The target is a putative DNA-binding protein with a helix-turn-helix domain, from a viral metagenome.

Target sequence: MYTLGHMAMEGYMENAIKHYRAKHRPPISQAQLAKLIGIDRPLLSKMENDKARPTPGQLELMARMFGVPPTCIILKDNEEN

Starting antibody Fv, with heavy (H:) and light (L:) chains each numbered sequentially: VH: QVQLVQSGAEVKKPGSSVKVSCKASGYTITDYSMHWVRQAPGQGLEWIGYILPDDGVTEYNQKFKDKATITADESTNTAYMELSSLRSEDTAVYYCARMEKAFDYWGQGTLVTVSS VL: DIQMTQSPSTLSASVGDRVTITCSASSSVSRVHWYQQKPGKAPKLLIYTTSNLQSGVPARFSGSGSGTEFTLTISSLQPDDFATYYCHQNRYDPYTFGQGTKVEVK

Predicted starting complex, target first:
Amino acid sequence: MYTLGHMAMEGYMENAIKHYRAKHRPPISQAQLAKLIGIDRPLLSKMENDKARPTPGQLELMARMFGVPPTCIILKDNEEN
Amino acid sequence: QVQLVQSGAEVKKPGSSVKVSCKASGYTITDYSMHWVRQAPGQGLEWIGYILPDDGVTEYNQKFKDKATITADESTNTAYMELSSLRSEDTAVYYCARMEKAFDYWGQGTLVTVSS
Amino acid sequence: DIQMTQSPSTLSASVGDRVTITCSASSSVSRVHWYQQKPGKAPKLLIYTTSNLQSGVPARFSGSGSGTEFTLTISSLQPDDFATYYCHQNRYDPYTFGQGTKVEVK
């Protein structure tokens, strides 16, 4: 389990989705995570690359899976309605 | 029908290297982590490490960090493990194994024998 | 590293016997998995996440436990069940296996 401090040392990110899924035990692939949150893999790839945003429901599913608050996963204040 | 088919047995001299392949069928290797496990003759099982083939993330058991290099090729649906600087104690059967919750599918194993 | 210690190391049993194998972790893990291995063959998954029976595995196999103590039980041993059994933890790196329990004919 990694903290936000460790994320900052690894580079610039608006989100930590890839970090948390790869460090999960057992490790979670993009395909596995996409299935969990009800989307296809290409859309999850866009989310990891800051080209799409998870819905609040998708973010909650990730947060519960990773055992962290949603603010650990999405690092910027970027709620757009 | 998920299947993992490994390359054949190898006999190698000390100091050389070997690259073992693990070809998956019945699923796409980017869907799950692929792990390598060894079993020395008459011994138990030791975890070597894994790759997440979709983004190339690897992790290794510290014991094997300078011995093993795990890679994957999406285009051929194949994972690989290379063992370097082979010694006689590297003689073992090497398995690839897919992990979902646990190791649900295993390759048939590849015997690597290191002798002069 | 979390050490997984199985007992017994070898178990002699007859067809029809109830067989119990224990697996002890050196510190708490959230789950273990169980595998069967026959000579010359790859391991085969029996039980995942402590108590879930893998598809295609006979119902005579069951698993239980928590924390540091886990068991695999065969309710009525069959000829096909003479093999070596391994427990496995994948919660913490490095993943570790028990030393194995050989179940052999009495």
């Amino acid at each position: 389990m990694y903290t936000l401090g460790h994320m900052a040392m690894e580079g610039y990110m608006e989100n930590a989705i890839k970090h948390y899924r790869a460090k999960h035990r057992p490790p979670i692939s993009q395909a596995q995570l996409a299935k969990l949150i009800g989307i296809d893999r290409p859309l999850l790839s866009k989310m990891e690359n800051d080209k799409a945003r998870p819905t609040p429901g998708q973010l909650e599913l990730m947060a519960r899976m990773f055992g962290v608050p949603p603010t650990c996963i999405i690092l910027k204040d970027n709620e757009e309605n | 029908q998920v299947q993992l088919v490994q390359s054949g047995a190898e006999v190698k001299k000390p100091g050389s290297s070997v690259k073992v392949s693990c070809k998956a069928s019945g699923y796409t290797i980017t869907d799950y982590s692929m792990h390598w496990v060894r079993q020395a003759p008459g011994q138990g099982l030791e975890w070597i490490g894994y790759i997440l083939p979709d983004d190339g993330v690897t992790e290794y058991n510290q014991k094997f960090k300078d011995k093993a290099t795990i890679t994957a090729d999406e285009s051929t649906n194949t994972a690989y493990m290379e063992l370097s600087s082979l010694r006689s104690e590297d003689t073992a059967v090497y398995y690839c194994a897919r992990m979902e919750k646990a190791f649900d599918y295993w390759g048939q194993g590849t015997l690597v024998t290191v002798s002069s | 590293d979390i050490q997984m210690t199985q007992s017994p190391s070898t178990l002699s049993a007859s067809v029809g016997d109830r067989v119990t194998i224990t697996c002890s972790a050196s510190s708490s893990v959230s789950r273990v998995h169980w595998y069967q291995q026959k000579p010359g063959k790859a391991p085969k998954l029996l039980i995942y996440t402590t108590s879930n029976l893998q598809s295609g595995v006979p119902a005579r196999f069951s698993g239980s436990g928590s924390g540091t103590e886990f068991t695999l039980t065969i309710s009525s041993l069959q000829p096909d069940d003479f093999a070596t059994y391994y427990c496995h933890q994948n919660r913490y790196d490095p993943y570790t296996f028990g030393q194995g329990t050989k179940v052999e004919v009495k």

All structures and changes in binding described here were predicted by computation, and none was measured.

## Mutant 1: H:L52Y and H:F103L

The first mutant combined H:L52Y with H:F103L, and the calculation strongly disfavored it. In the starting design, H:Leu52 in CDR-H2 nestled against the target's Ala22, Pro27, Ile28 and Ser29, while H:Phe103 in CDR-H3 had no lasting contact with the target. The mutant could not be placed on the target with any confidence. Tyrosine may have been too bulky for the leucine's niche, or losing the phenylalanine may have unsettled the antibody itself. The pair left that question open.

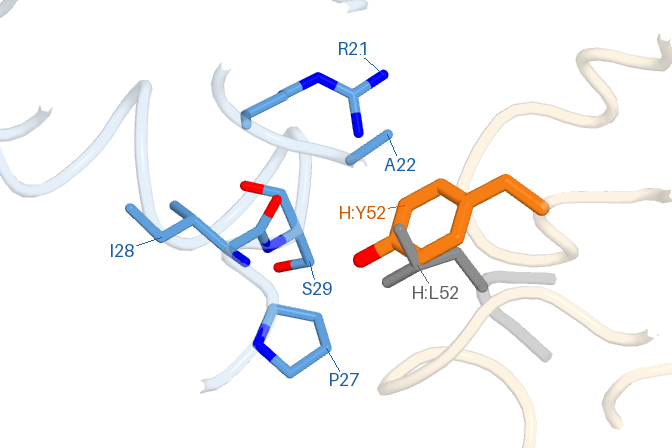
H:L52Y beside the target's Ala22, Pro27, Ile28 and Ser29, with the old side chain in gray, the new one in orange and target residues in blue. Dashes in these pictures mark polar contacts in a single prediction; the discussion ignores those that don't recur across predictions.

## Mutant 2: L:Y95F

With L:Y95F, in CDR-L3, the antibody was predicted to bind far better, and this became the best design so far. Tyrosine had lain against the target's Arg25, and phenylalanine did the same, so the contacts alone did not explain the gain. An aromatic ring suits the long chain and flat, charged head of arginine. Possibly the tyrosine's hydroxyl had been costly to strip of water and gave little in return.

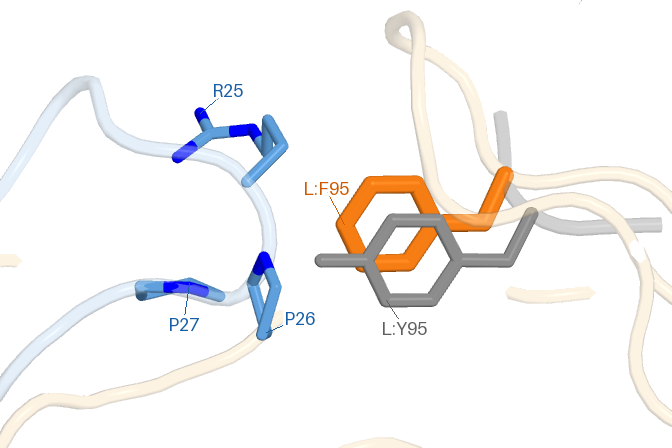
L:Y95F with the target's Arg25, Pro26 and Pro27.

## Mutant 3: H:Y32P

Next came H:Y32P in CDR-H1, which was predicted to bind worse. Tyrosine had rested against the target's Gln32, which proline only grazed. The neighbors shifted too. H:Asp31 picked up contact with Gln32 but lost a backbone hydrogen bond with Ser29, H:Asp54 gained a hydrogen bond to the backbone of Ala31, and H:Asp55 slipped off Lys18. Proline's short reach and constrained backbone probably suited this loop poorly.

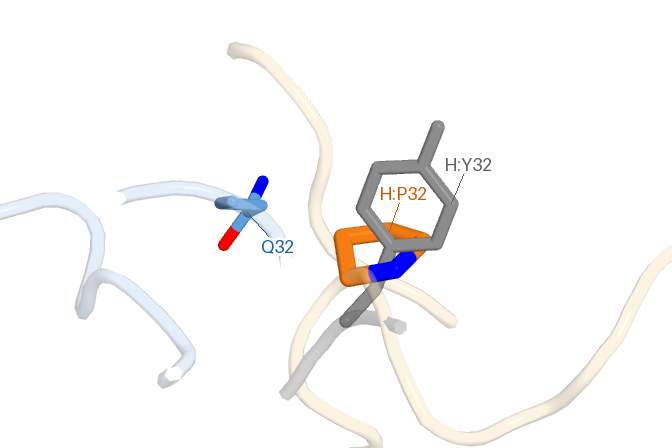
H:Y32P with the target's Gln32.

## Mutant 4: H:L52G

The substitution H:L52G was heavily disfavored by the calculation. Where leucine had touched Ala22, Pro27, Ile28 and Ser29, glycine held no stable contact. Because this change came alone, it pointed to the leucine as an anchor: removing the side chain presumably left a gap against the target and made the loop more flexible.

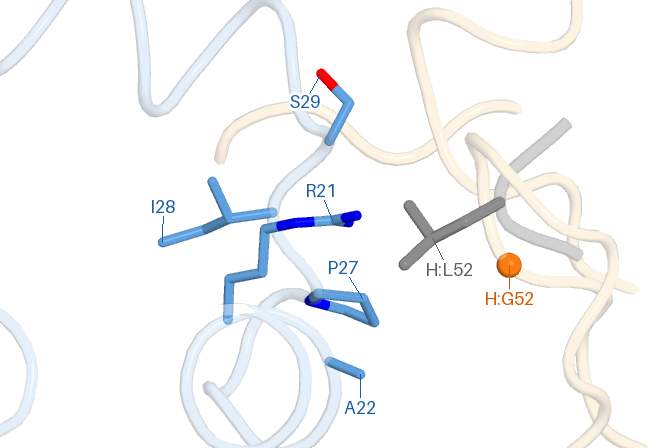
H:L52G with the target's Ala22, Pro27, Ile28 and Ser29.

## Mutant 5: H:Y32L and H:V57I

The calculation favored H:Y32L together with H:V57I, and both were carried forward in the new best design so far. H:Leu32 leaned on Gln32 much as tyrosine had. In CDR-H2, H:Val57 had only brushed the target's Lys18 and Ala22, whereas isoleucine sat against both. One extra carbon plausibly closed the distance to this helix, where the alanine methyl and the lysine's hydrocarbon stem offer nonpolar surface. This mutant alone could not divide the credit between the substitutions.

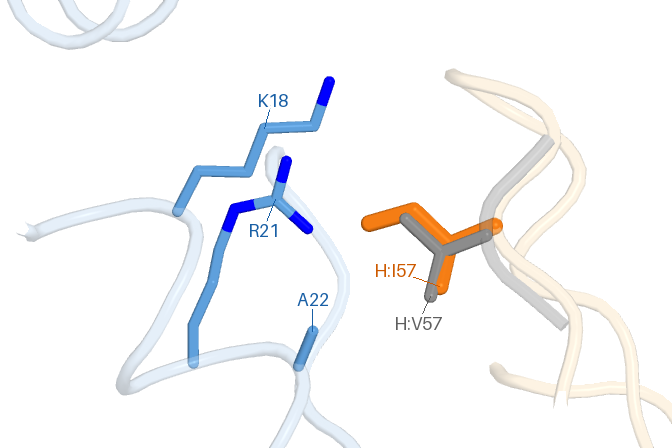
H:V57I with the target's Lys18, Arg21 and Ala22.

## Mutant 6: H:D55W and H:E59Y

A much worse binding prediction followed from H:D55W and H:E59Y, both in CDR-H2. H:Asp55 had touched Lys18 and formed a salt bridge with Arg21, although it also lay near the like-charged Glu48. H:Glu59 had only skimmed Arg25. With both acids replaced by aromatics, no reliable binding arrangement emerged. Losing the salt bridge and crowding the site with tryptophan was a plausible cause, but the tyrosine may have contributed as well.

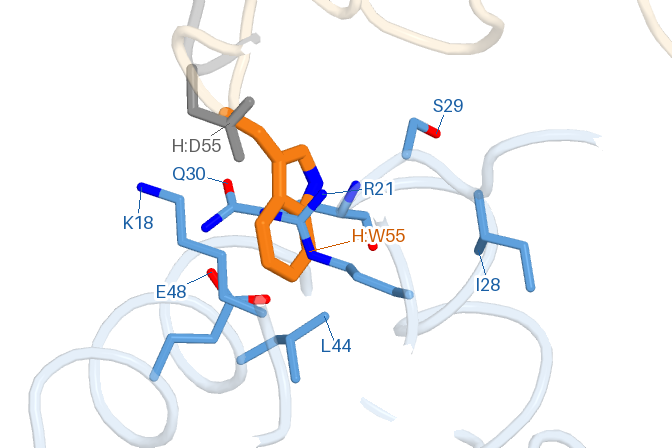
H:D55W, laid onto the earlier design's pose, with target residues including Lys18, Arg21, Gln30 and Glu48.

## Mutant 7: H:D54L

H:D54L, also in CDR-H2, was predicted to bind better and was kept in the best design so far. Aspartate had contacted the target's Gln30 and hydrogen-bonded to its backbone. Leucine kept the contact without the bond, and nearby H:Leu52 drew away from Pro27 and Ile28. The visible changes were thus losses, and did not account for the result. One interpretation is that burying a carboxylate here had cost more than its hydrogen bond repaid, while leucine covered the glutamine without that penalty.

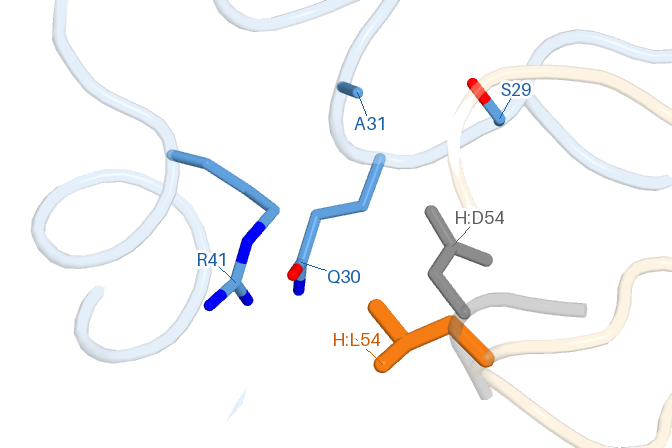
H:D54L with the target's Ser29, Gln30, Ala31 and Arg41.

## Mutant 8: H:L52Q

The mutant carrying H:L52Q was disfavored by the calculation. Leucine's contacts with Ala22 and Ser29 gave way to a hydrogen bond from glutamine to the backbone of Ile28. That polar bond apparently did not make up for the lost nonpolar fit. Taken with the glycine and tyrosine mutants, this suggested a niche suited to a medium-sized hydrophobic side chain.

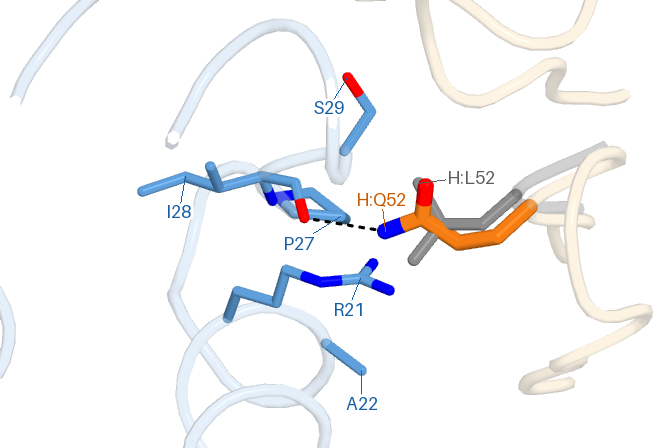
H:L52Q with the target's Ala22, Pro27, Ile28 and Ser29.

## Mutant 9: H:I57D

Predicted binding worsened with H:I57D. Isoleucine had covered Lys18 and Ala22, and aspartate exchanged that for a salt bridge with Lys18. H:Tyr50 also gained contact with Arg25, and H:Asp55 with Lys18. An acid looks a natural partner for lysine, but surface salt bridges compete with water and often yield little. Nonpolar contact with this helix seemed to be worth more.

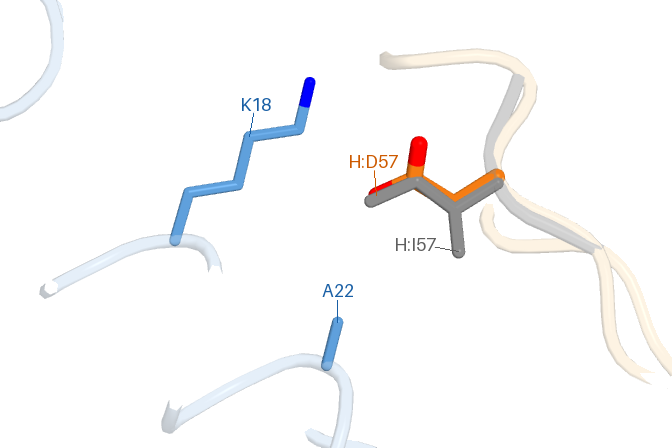
H:I57D with the target's Lys18 and Ala22.

## Mutant 10: H:L54E

The calculation disfavored H:L54E. Glutamate kept leucine's contact with Gln30 and reached on to Arg41, forming a salt bridge. H:Leu52 regained Pro27, and H:Asp55 touched Lys18. Despite this richer set of contacts, both acids had now fallen behind leucine at position 54, supporting the idea that a charge was expensive to accommodate there.

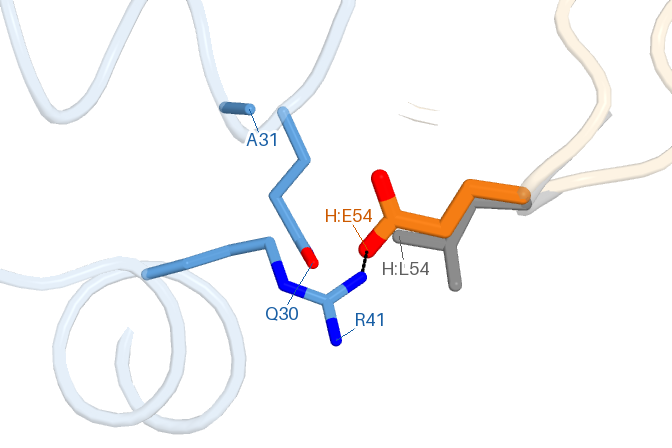
H:L54E with the target's Gln30, Ala31 and Arg41.

## Mutant 11: L:N90D

With L:N90D in CDR-L3, the design was predicted to bind worse. Asparagine and aspartate alike lay at the fringe of Arg25 and Pro26, so the contacts offered no explanation. The added charge found no salt bridge with the arginine, and may have paid for leaving water without gaining a partner.

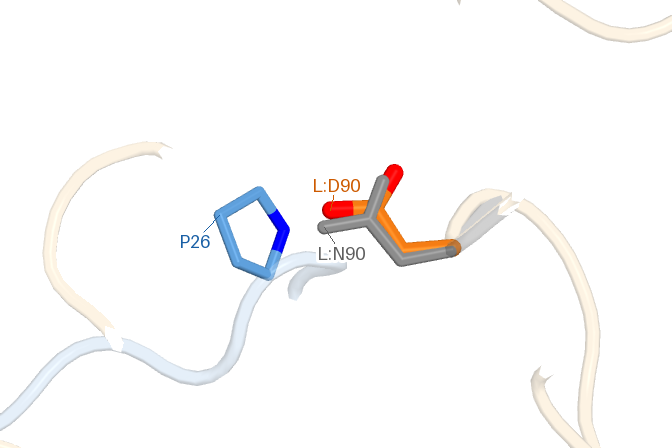
L:N90D with the target's Pro26.

## Mutant 12: H:L54D and H:M99L

Pairing H:L54D with H:M99L gave a mutant that the calculation disfavored. The returning aspartate recovered its hydrogen bond to the backbone of Gln30, and H:Leu52 again met Pro27 and Ile28. In CDR-H3, leucine lay against Pro26 just as methionine had. Undoing the favored substitution at position 54 could have been enough to explain the decline, so the effect of H:M99L itself remained unknown.

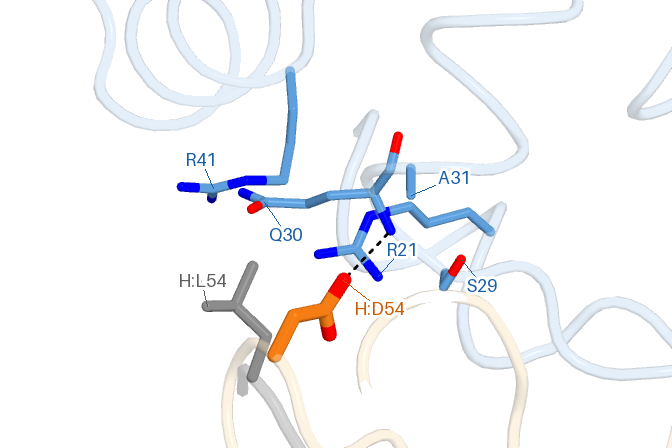
H:L54D with target residues including Ser29, Gln30, Ala31 and Arg41.

## Mutant 13: H:H35Y

H:H35Y, in CDR-H1, was predicted to bind worse. Histidine had sat against the target's Pro27, but tyrosine made only glancing contact with Pro26 and Pro27. New contacts of H:Leu52 with Pro27 and of L:Asp93 with Arg25 did not rescue it. Aromatic rings often pair well with proline, yet the larger ring probably could not settle into the space that histidine occupied.

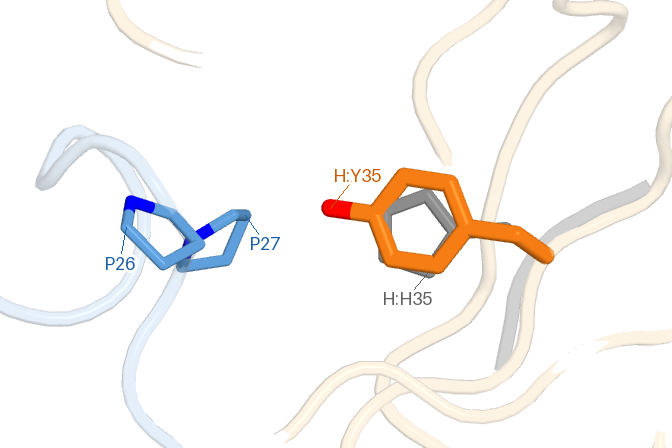
H:H35Y with the target's Pro26 and Pro27.

## Mutant 14: H:E100D

For H:E100D in CDR-H3, predicted binding was essentially unchanged, and the substitution was not kept. Glutamate had been in marginal contact with Pro26 and Gln32, while the shorter aspartate hydrogen-bonded to Gln32. At what was probably the edge of the interface, such a bond may simply have replaced one to water.

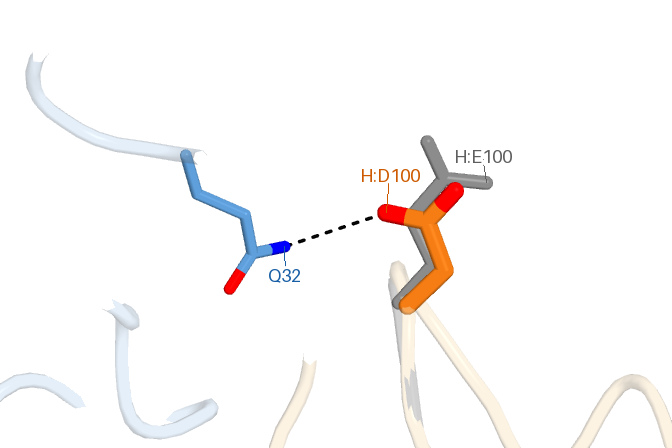
H:E100D with the target's Gln32.

## Mutant 15: H:L32Y

The calculation was about indifferent to H:L32Y, which restored the original residue, so leucine stayed. Both side chains rested on Gln32. With tyrosine, H:Asp31 also touched Ala31 and H:Leu52 touched Pro27, to no evident benefit. This suggested that H:V57I had supplied most of the gain in the fifth mutant, although position 54 had changed in the meantime.

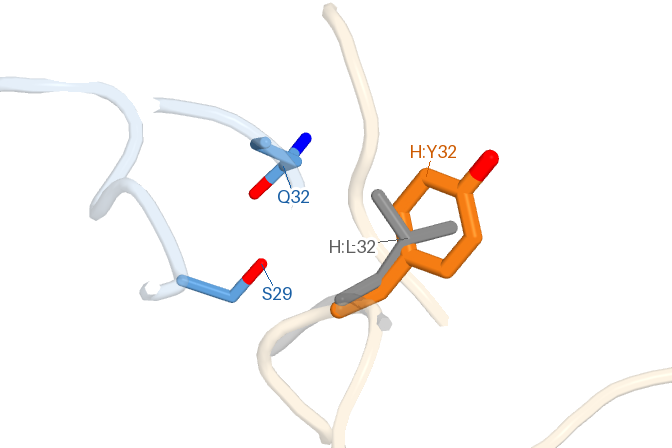
H:L32Y with the target's Ser29 and Gln32.

## The final design

The best design overall was the seventh mutant, carrying H:Y32L, H:D54L, H:V57I and L:Y95F. It was predicted to bind far better than the starting antibody, and its interface was modelled with confidence.

Final sequences: VH: QVQLVQSGAEVKKPGSSVKVSCKASGYTITDLSMHWVRQAPGQGLEWIGYILPLDGITEYNQKFKDKATITADESTNTAYMELSSLRSEDTAVYYCARMEKAFDYWGQGTLVTVSS VL: DIQMTQSPSTLSASVGDRVTITCSASSSVSRVHWYQQKPGKAPKLLIYTTSNLQSGVPARFSGSGSGTEFTLTISSLQPDDFATYYCHQNRYDPFTFGQGTKVEVK

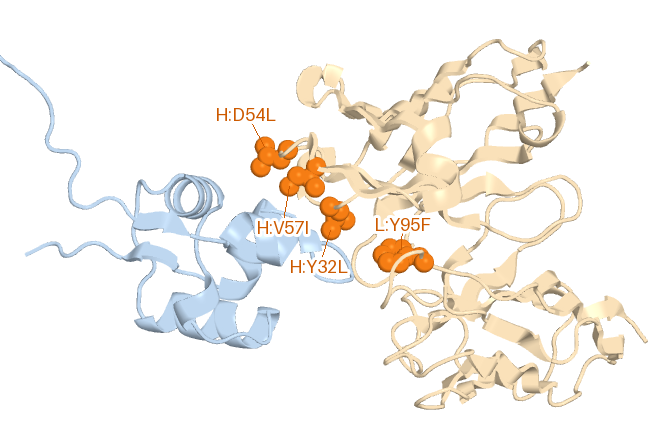
The final complex, with the target in pale blue, the antibody in pale orange and side chains that differ from the start as orange spheres.

## What this target wants from a binder

The predictions favored close, largely nonpolar coverage of the loop from Arg25 to Ser29 and its flanking helices. That meant leucine at H:52 against Ala22 and Ser29, isoleucine at H:57 against Lys18 and Ala22, leucine at H:54 against Gln30, and phenylalanine at L:95 against Arg25. Histidine was preferred to tyrosine at H:35, beside Pro27, while either leucine or tyrosine served at H:32, beside Gln32.

The favored design also retained salt bridges from H:Asp55 to Arg21 and from L:Asp93 to Arg25, and hydrogen bonds from H:Tyr50 and L:Arg31 to the target's backbone. H:Asp31 bonded with Ser29, and H:Ser33 and H:Met99 met the two prolines. None of these residues was tested by a substitution of its own.

The calculations argued against glycine or glutamine at H:52, proline at H:32, and acids at H:54, H:57 or L:90. Large aromatics at H:52, H:55 and H:59 deserved caution, though they were tried only in double mutants. Above all, a new hydrogen bond or salt bridge was not enough: wherever one came in place of a well-fitted hydrophobic side chain, predicted binding was worse.